Mutating a minibinder against a macro domain-containing protein

The starting design was a 65-residue helical minibinder that laid its first and third helices against a macro domain-containing protein, covering a helical patch and several neighbouring loops. All the structures and outcomes here come from prediction, and none was measured.

Target sequence: MIRAIVGDLTKVEGVEYICNAANGIGPMGGGVAAAIRRAGGRVIEEEAIRICQAQDPQPGDLYVTGAGTLPFRGVIHLVTMKQPAGQTSYAIVRQCLERLITYCREHGIKHVALPALGTGVGGLDKGKVAKLFREVLEPVMDVEFVVVDIDESFIQQV

Starting binder: MLSYFERQRLRAEFFLLAKDAFRERYAGSRRARRELEAFLRRHRRIDDGEEAFYALSAFIDRFAQ

Co-folded model of the target and the binder:
């Protein structure tokens, strides 16, 4: 199940986890990653860096941190590119979404929020990413995915 | 917990990785090259590795959108 809201991802209510549009080395310097770091604290970024150094996640993977001061069970980092400003693709975004579904089912997560993936620095087309979100997430009946982004033009296409 | 020195070293490495990825991704753009060089010149004096990395991250965000 999927629904979409224009707004600040870090202030969304009624979800257990929020997702980050992450790189595979950990720093949360720009975009929604920076918003999460600023709102929840640097502890999130420090944990992300530690995990990335230990596990070396690749584009398409996910890893999980705490949420710092934010009122969530944690942050699910969806790795859309290896390094900041790196390459991404629709295939990588699809893999992130599929891994997210599996993680939610395995951990009994019923409500999760996520931002647009790959449309900012990643350069992917908003319409195509919105279509991909609907194709992959809408058929999942046991998890509610709340798409939250400040970009109204993206949200209108979800 | 990482020490101050270790945090600065990692941020300097992250800065170089992001700069190189930007150059590679926008290799065919004279505008991208010019704007990055201007950014690097303006921010040459930032001693703190974390501050430098976040400034570069903001530049990349602005350039992309």
């Amino acid at each position: 199940m999927i629904r979409a809201i224009v707004g600040d991802l870090t202030k969304v209510e009624g979800v257990e986890y929020i997702c980050n549009a992450a790189n595979g080395i950990g720093p949360m310097g720009g975009g929604v990653a920076a918003a999460i770091r600023r709102a929840g604290g640097r502890v999130i970024e420090e944990e992300a860096i530690r995990i990335c150094q230990a596990q070396d996640p690749q584009p398409g993977d996910l890893y999980v941190t705490g949420a710092g001061t934010l009122p969530f069970r944690g942050v699910i980092h969806l790795v859309t590119m290896k390094q900041p400003a790196g390459q991404t693709s629709y295939a990588i975004v699809r893999q992130c979404l599929e891994r997210l579904i599996t993680y939610c089912r395995e951990h009994g997560i019923k409500h999760v929020a996520l931002p647009a993936l790959g449309t900012g620095v990643g350069g992917l087309d908003k319409g195509k990413v919105a279509k991909l979100f609907r194709e992959v997430l809408e058929p999942v009946m046991d998890v509610e995915f709340v798409v939250v982004d400040i970009d109204e033009s993206f949200i209108q296409q979800v | 917990m990482l020490s101050y020195f270790e945090r600065q070293r990692l941020r300097a490495e992250f800065f170089l990785l992001a700069k190189d990825a930007f150059r590679e991704r926008y290799a065919g753009s004279r505008r991208a090259r010019r704007e990055l060089e201007a950014f690097l010149r303006r921010h040459r004096r930032i001693d703190d590795g974390e501050e430098a990395f976040y400034a570069l991250s903001a530049f990349i965000d602005r350039f992309a959108q």

On the binder's first helix, R11 paired with target E45 and E46, F14 rested against target I25, P27 and I49, and R25 reached the backbone of target V121 and G122. On its third helix, E50 paired with target R42, F53 covered target P27 and P84, and Y54, S57 and D61 lined the target's G29–G31 loop. Each candidate was made from the incumbent, meaning the best design up to that point, and compared with it. Mutations always refer to the binder.

The first candidate was D61→K. The aspartate had sat against target G30 and hydrogen-bonded to the backbone of G31. The modelled interface deteriorated sharply, and the binder could no longer be placed with confidence. Backbone NH groups in a glycine-rich loop make a good nest for a carboxylate, and lysine, being longer and positive, probably could not use it.

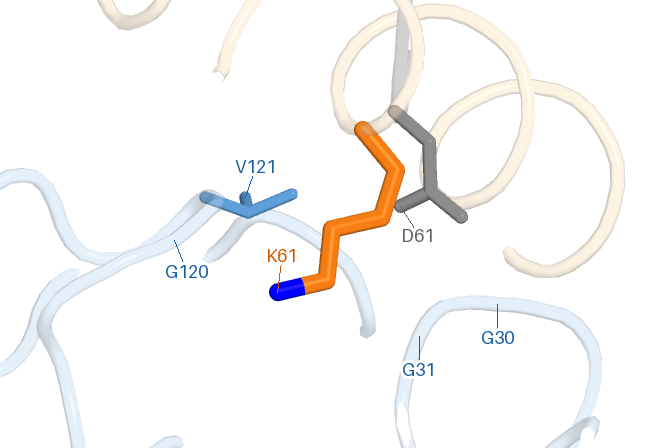
D61→K near target G30, G31 and V121, with the old side chain gray, the new one orange and target residues blue. Dashes in these pictures mark polar contacts in a single prediction; the description keeps to bonds found in a majority of the models.

R11→P replaced the arginine that formed salt bridges with target E45 and E46. This was a much poorer predicted binder, with no reliable docking. Proline removes the charge and also disrupts helical hydrogen bonding, so either effect could have been responsible.

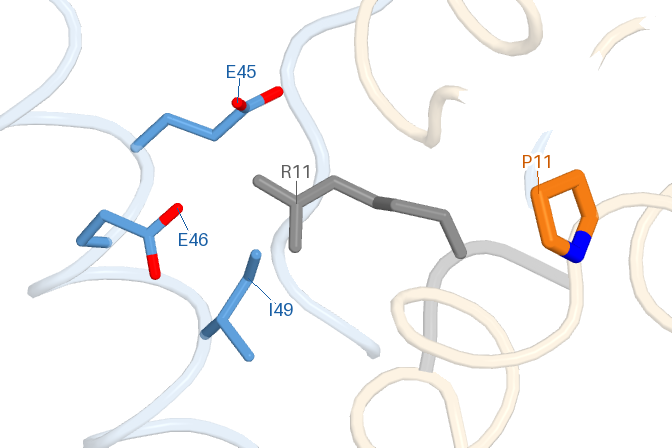
R11→P beside target E45, E46 and I49.

Next came R25→I, at the arginine that lay on target G122 and hydrogen-bonded to the backbone of V121 and G122. It was predicted to weaken binding greatly, leaving the binder's position uncertain. Isoleucine is short and has no side-chain donor, which suggests that arginine's reach to those backbone carbonyls mattered.

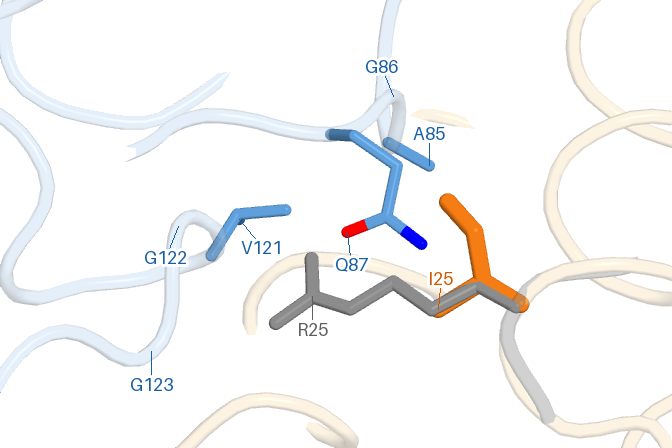
R25→I with target G86, V121 and G122.

E50→R+Y54→K+D61→S changed the third helix. E50 had paired with target R42 while sitting near E45, Y54 had touched target G29 and R37 and hydrogen-bonded to E45, and D61 had held the glycine loop. The modelled interface deteriorated badly and no dependable pose emerged. Positive charges facing target R37 and R42 were a plausible cause, though D61 was lost too.

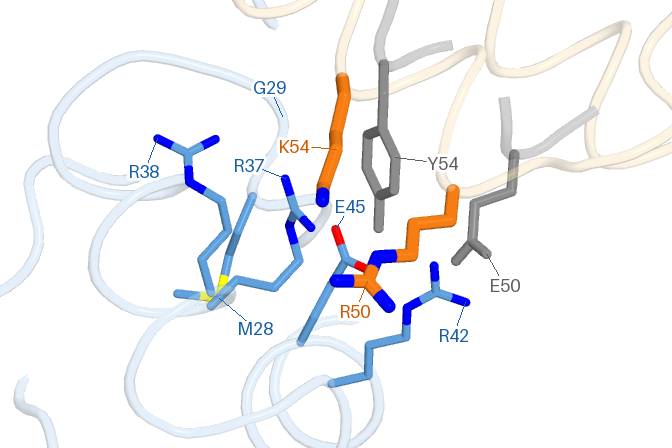
Y54→K and E50→R near target R37, R42 and E45.

In E50→Q+D61→N+Q65→F, the acids facing target R42 and G31 became amides, and the terminal glutamine, which had no lasting contact, became aromatic. The candidate was a far poorer predicted binder and lacked a convincing pose. Amides keep roughly the shape of the acids, so the charges may have mattered, although the phenylalanine could also have contributed.

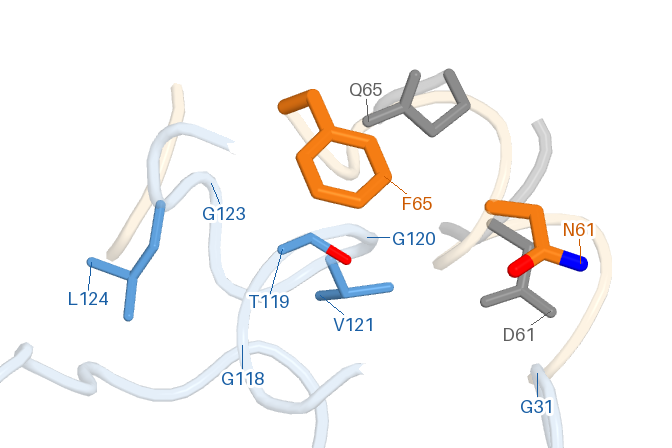
D61→N and Q65→F near target G31, G120 and V121.

F14→Y+R25→Y+E50→K altered the ring lying on target I25, P27 and I49, along with the partners of target V121 and R42. Predicted binding weakened severely, and the placement became unreliable. A hydroxyl may be awkward in that nonpolar patch, but the candidate also gave up R25's hydrogen bonds and turned a salt bridge into likely repulsion.

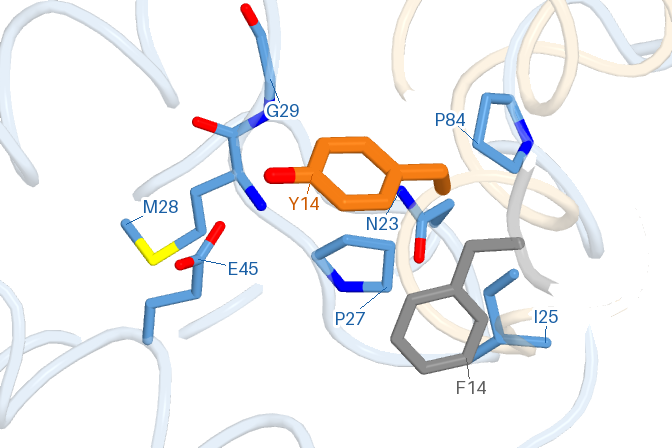
F14→Y among target I25, P27 and P84.

F14→Q+R25→Y revisited the residues on the target's I25 patch and V121 backbone, leaving E50 alone. Again the modelled interface deteriorated greatly, with no settled pose, so keeping E50 was not enough. Glutamine offers less nonpolar surface than phenylalanine, and tyrosine probably could not reproduce arginine's hydrogen bonds.

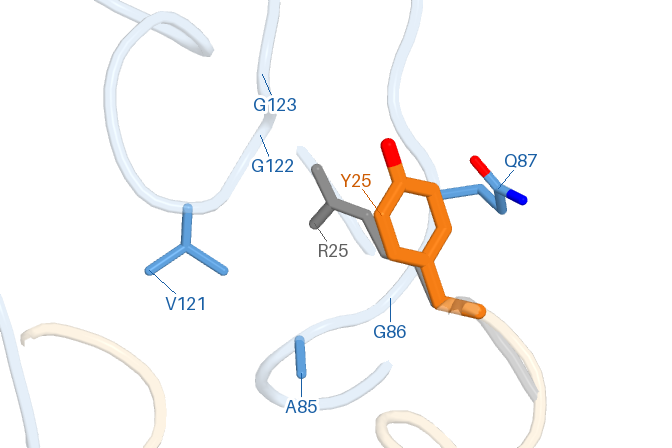
R25→Y with target G86, V121 and G122.

The next candidate was R7→Q+I60→L+Q65→I. R7 had only grazed target E46, I60 had packed against target A85 and V121, and Q65 had no steady partner. It was predicted to weaken binding greatly and could not be docked confidently. Isoleucine's branching may fit that spot better than leucine's, but the contacts do not explain so large a loss.

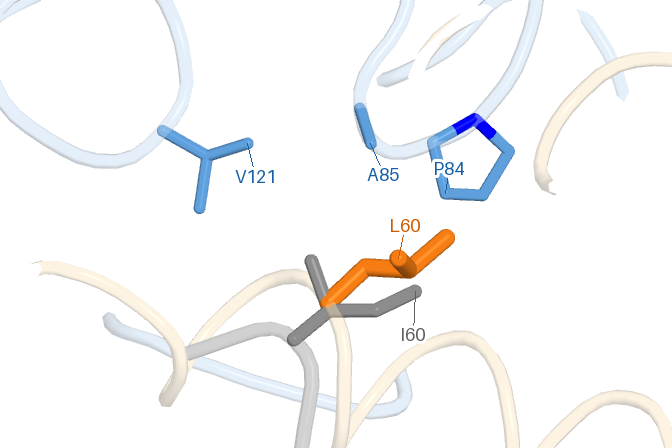
I60→L beside target P84, A85 and V121.

A18→V+R25→M enlarged the alanine against target P84 and replaced the arginine at the target's V121–G122 backbone. The result was a much poorer predicted binder with no trustworthy pose. Methionine has length but no side-chain donor, consistent with a need for hydrogen bonding there. Valine may also have crowded the target's proline.

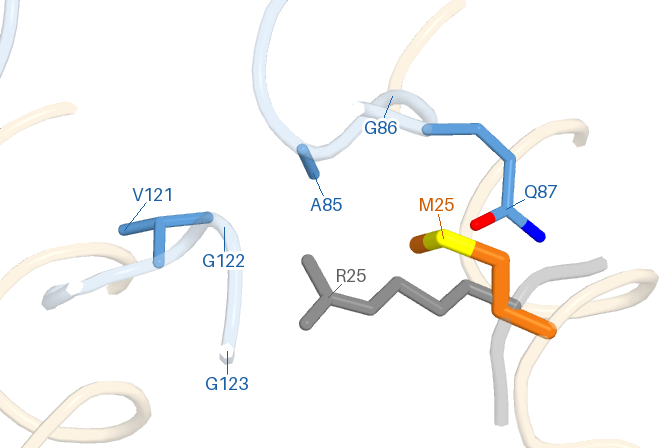
R25→M with target G86, V121 and G122.

A18→P+A64→L changed the small residues touching target P84 and V121, respectively. The modelled interface deteriorated drastically, leaving the binder without a clear position. Proline probably distorted the first helix, and leucine may have been too bulky for its site.

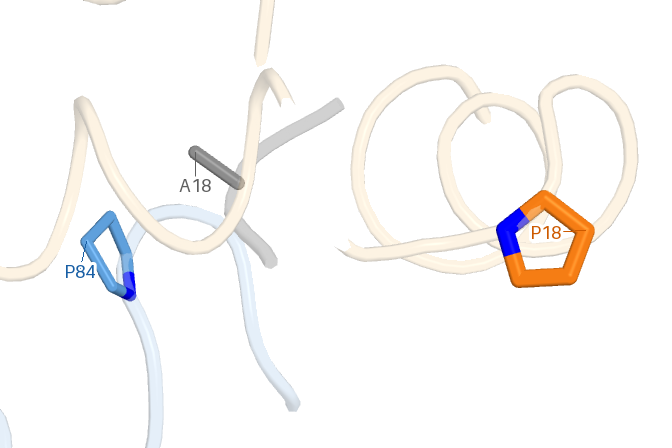
A18→P beside target P84.

L2→F+S57→M replaced a leucine that just brushed target E46 and a serine that rested on target G29. The modelled interface improved, and this candidate became the incumbent. F2 packed against target E46, I49 and R50, with a backbone hydrogen bond to E46, while M57 kept target G29 and also reached P84. Both larger side chains seem to have covered underused surface, though their contributions could not be separated.

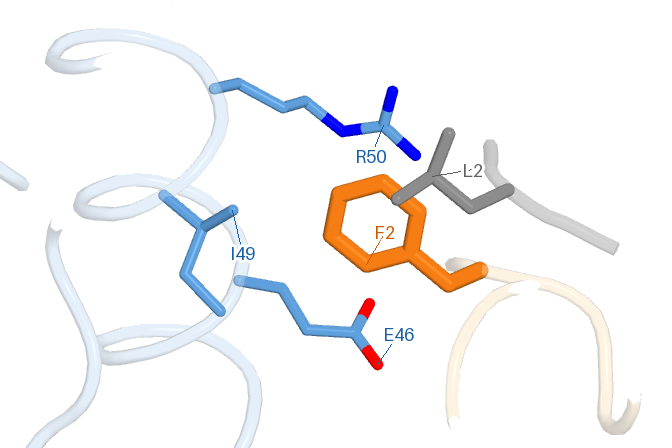
L2→F against target E46, I49 and R50.

A21→N was then made on that background, where the alanine only skimmed the target's Q83–G86 loop. It was predicted to strengthen binding and was carried forward. N21 hydrogen-bonded to target Q83 and the backbone of P84, and packed against A85 and G86. Binder M57 also picked up target G30. As the only mutation, the asparagine earned the credit, probably because its short amide matched the loop's exposed polar groups.

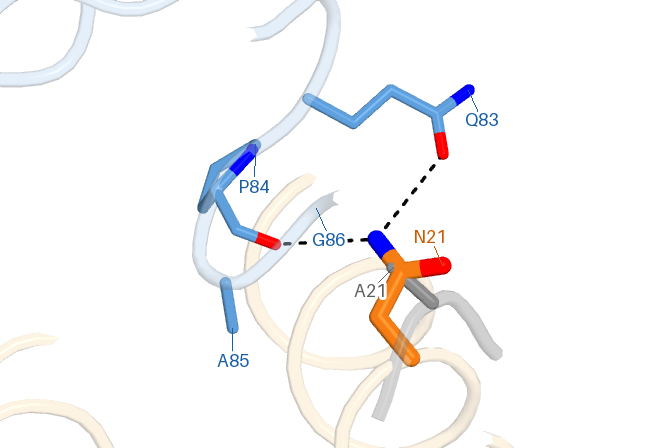
A21→N beside target Q83, P84, A85 and G86.

F2→V+F53→P removed the rings lying on target E46, I49 and R50 and on target P27, G29 and P84, respectively. This was a poorer predicted binder than the incumbent. V2 held only target R50, and P53 made no steady contact. Binder F14 and L17 now touched target P84, but F14 lost target I49, and the salt bridges to target E45 and R42 disappeared. Lost aromatic packing and a proline in the third helix probably shifted the fit.

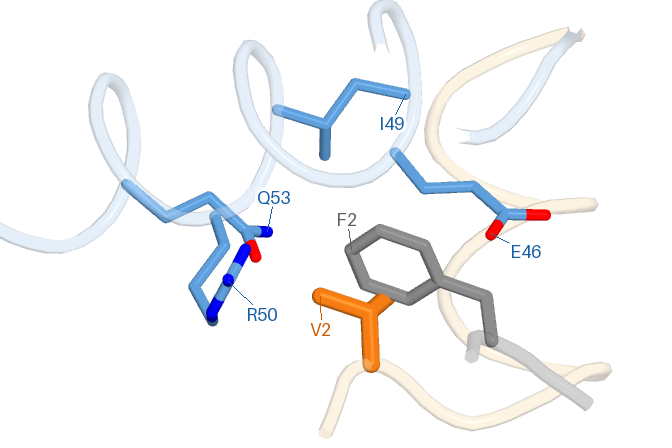
F2→V with target E46, I49, R50 and Q53.

N21→M+R25→S replaced the asparagine bonded to target Q83 and P84 and the arginine, which by then bonded to the backbone of target G86 and V121. The modelled interface deteriorated steeply and gave no credible pose. Methionine cannot stand in for the amide and serine is very short, so both loops probably lost their polar partners.

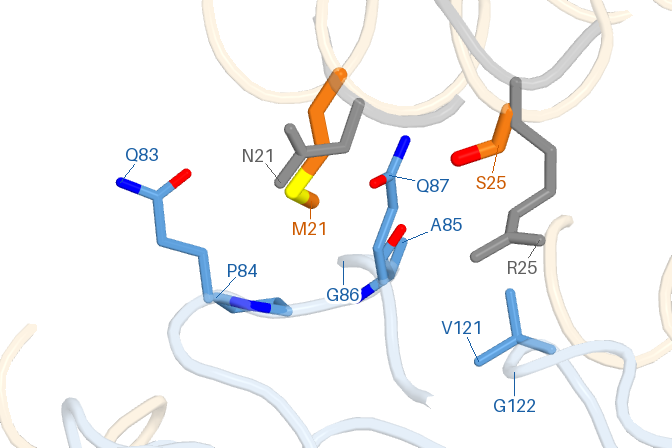
N21→M and R25→S near target Q83, P84, G86 and V121.

In Y54→D+I60→L, the tyrosine had touched target G29, R37 and E45, and the isoleucine target A85 and V121. The pair was predicted to weaken binding. D54 formed a salt bridge with target R37 but gave up the tyrosine's other contacts, L60 only grazed its neighbours, and binder M57 lost target G30. The new ion pair apparently did not repay the lost packing and hydrogen bond.

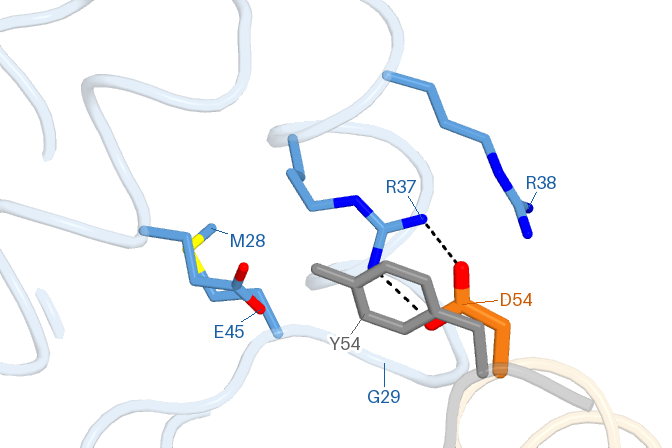
Y54→D near target G29, R37 and E45.

R7→I+L17→V+I60→E changed an arginine close to target R42, a leucine on target Q83 and the isoleucine on target A85 and V121. The candidate was a far poorer predicted binder, with no confident placement. Putting a carboxylate against nonpolar side chains was the likeliest problem, although valine may also have been too short at position 17.

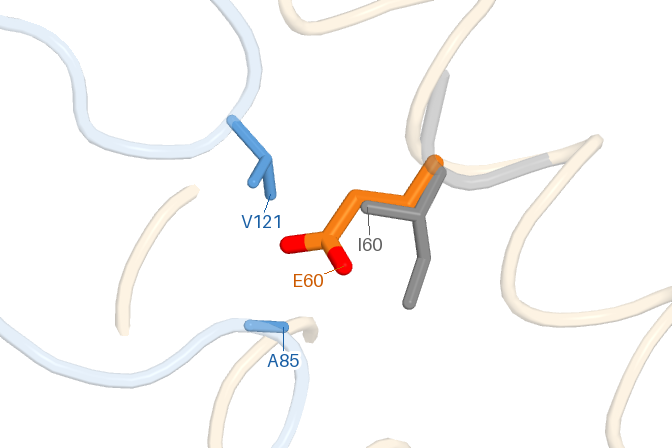
I60→E beside target A85 and V121.

M1→S+R7→D+L17→I involved the methionine on target E46, the arginine near target R42 and the leucine on target Q83. The modelled interface improved, making this the new incumbent. S1 lightly touched target E46 and R50, D7 just reached target R42, and I17 kept target Q83. Binder F2 traded target E46 for Q53, N21 lost target G86, and R11 and E50 came near like charges on the target. An acid near target R42 may have helped, since candidates with neutral residues at position 7 had fared badly, but no salt bridge formed and no mutation was isolated.

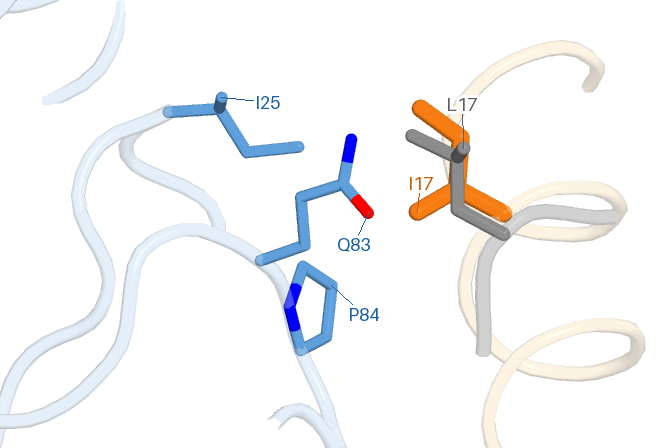
L17→I near target I25, Q83 and P84.

A18→G+E50→A+D61→N changed an alanine barely in reach of target P84 and A85, plus the acids at target R42 and G31. Predicted binding weakened greatly, and the pose became uncertain. As with E50→Q+D61→N+Q65→F, losing both carboxylates was a likely cause, and glycine may also have loosened the helix.

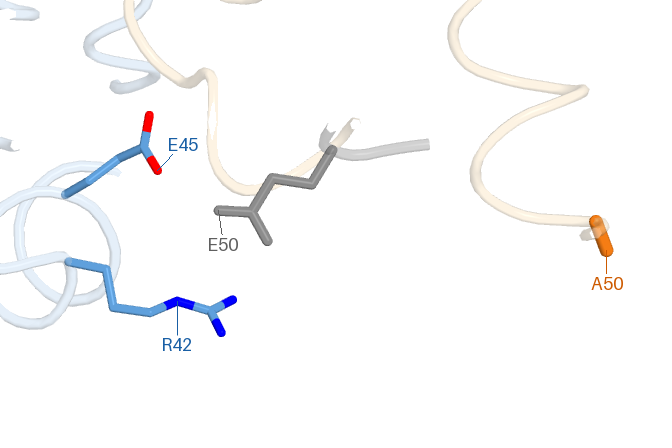
E50→A near target R42 and E45.

A18→I+Y54→F+M57→L altered that same alanine, the tyrosine now hydrogen-bonded to target R37 and E45, and the methionine on target G29 and P84. The modelled interface deteriorated heavily, with no reliable pose. Phenylalanine lacks the bonding hydroxyl, and the branched replacements may have fitted poorly beside target P84, but the blame could not be assigned.

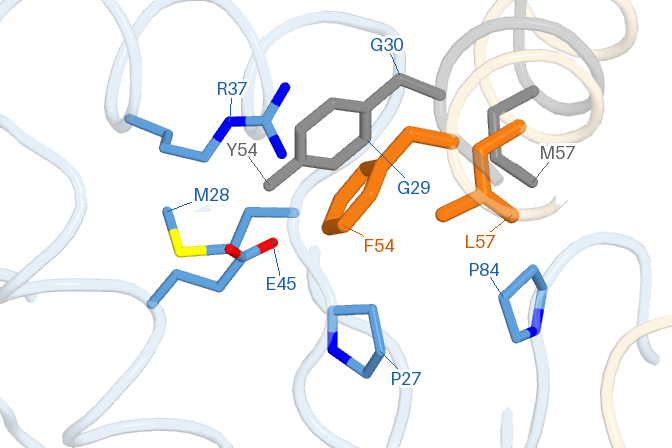
Y54→F and M57→L near target G29, R37, E45 and P84.

The best design overall carried M1→S+L2→F+R7→D+L17→I+A21→N+S57→M. It was a far better predicted binder than the start, with a confidently modelled interface.

Final binder: SFSYFEDQRLRAEFFLIAKDNFRERYAGSRRARRELEAFLRRHRRIDDGEEAFYALMAFIDRFAQ

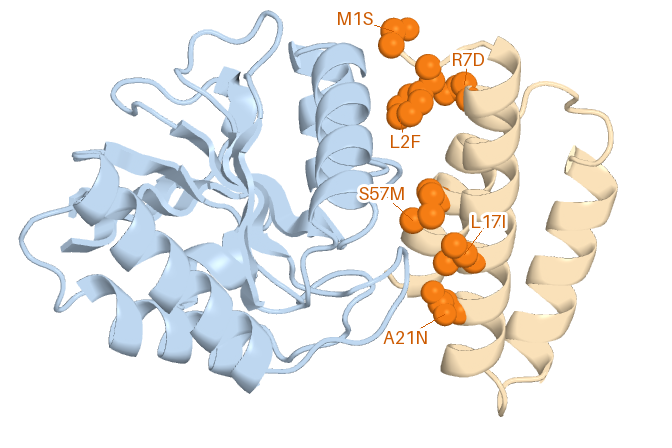
The whole final complex, with the target pale blue, the binder pale orange and side chains that differ from the start as orange spheres.

The predictions favored polar side chains matched to the target's loops: aspartate at binder position 61 for the G31 backbone, arginine at 25 for the V121 backbone, and asparagine at 21 for Q83 and P84. These, along with arginine at 11 opposite target E45, were supported by single mutations. Evidence from combined mutations also favored glutamate at 50 for target R42, and tyrosine at 54 for target R37 and E45.

For packing, the favored binder residues were F2 on target I49, R50 and Q53, F14 and F53 around target P27, M57 across target G29 and P84, and I60 on target A85, with alanines left at 18 and 64. The predictions argued against prolines in the contacting helices, positive charge facing target R42 or the G29–G31 loop, an acid at binder position 60, and trading side chains that hydrogen-bond to the loops for purely nonpolar ones.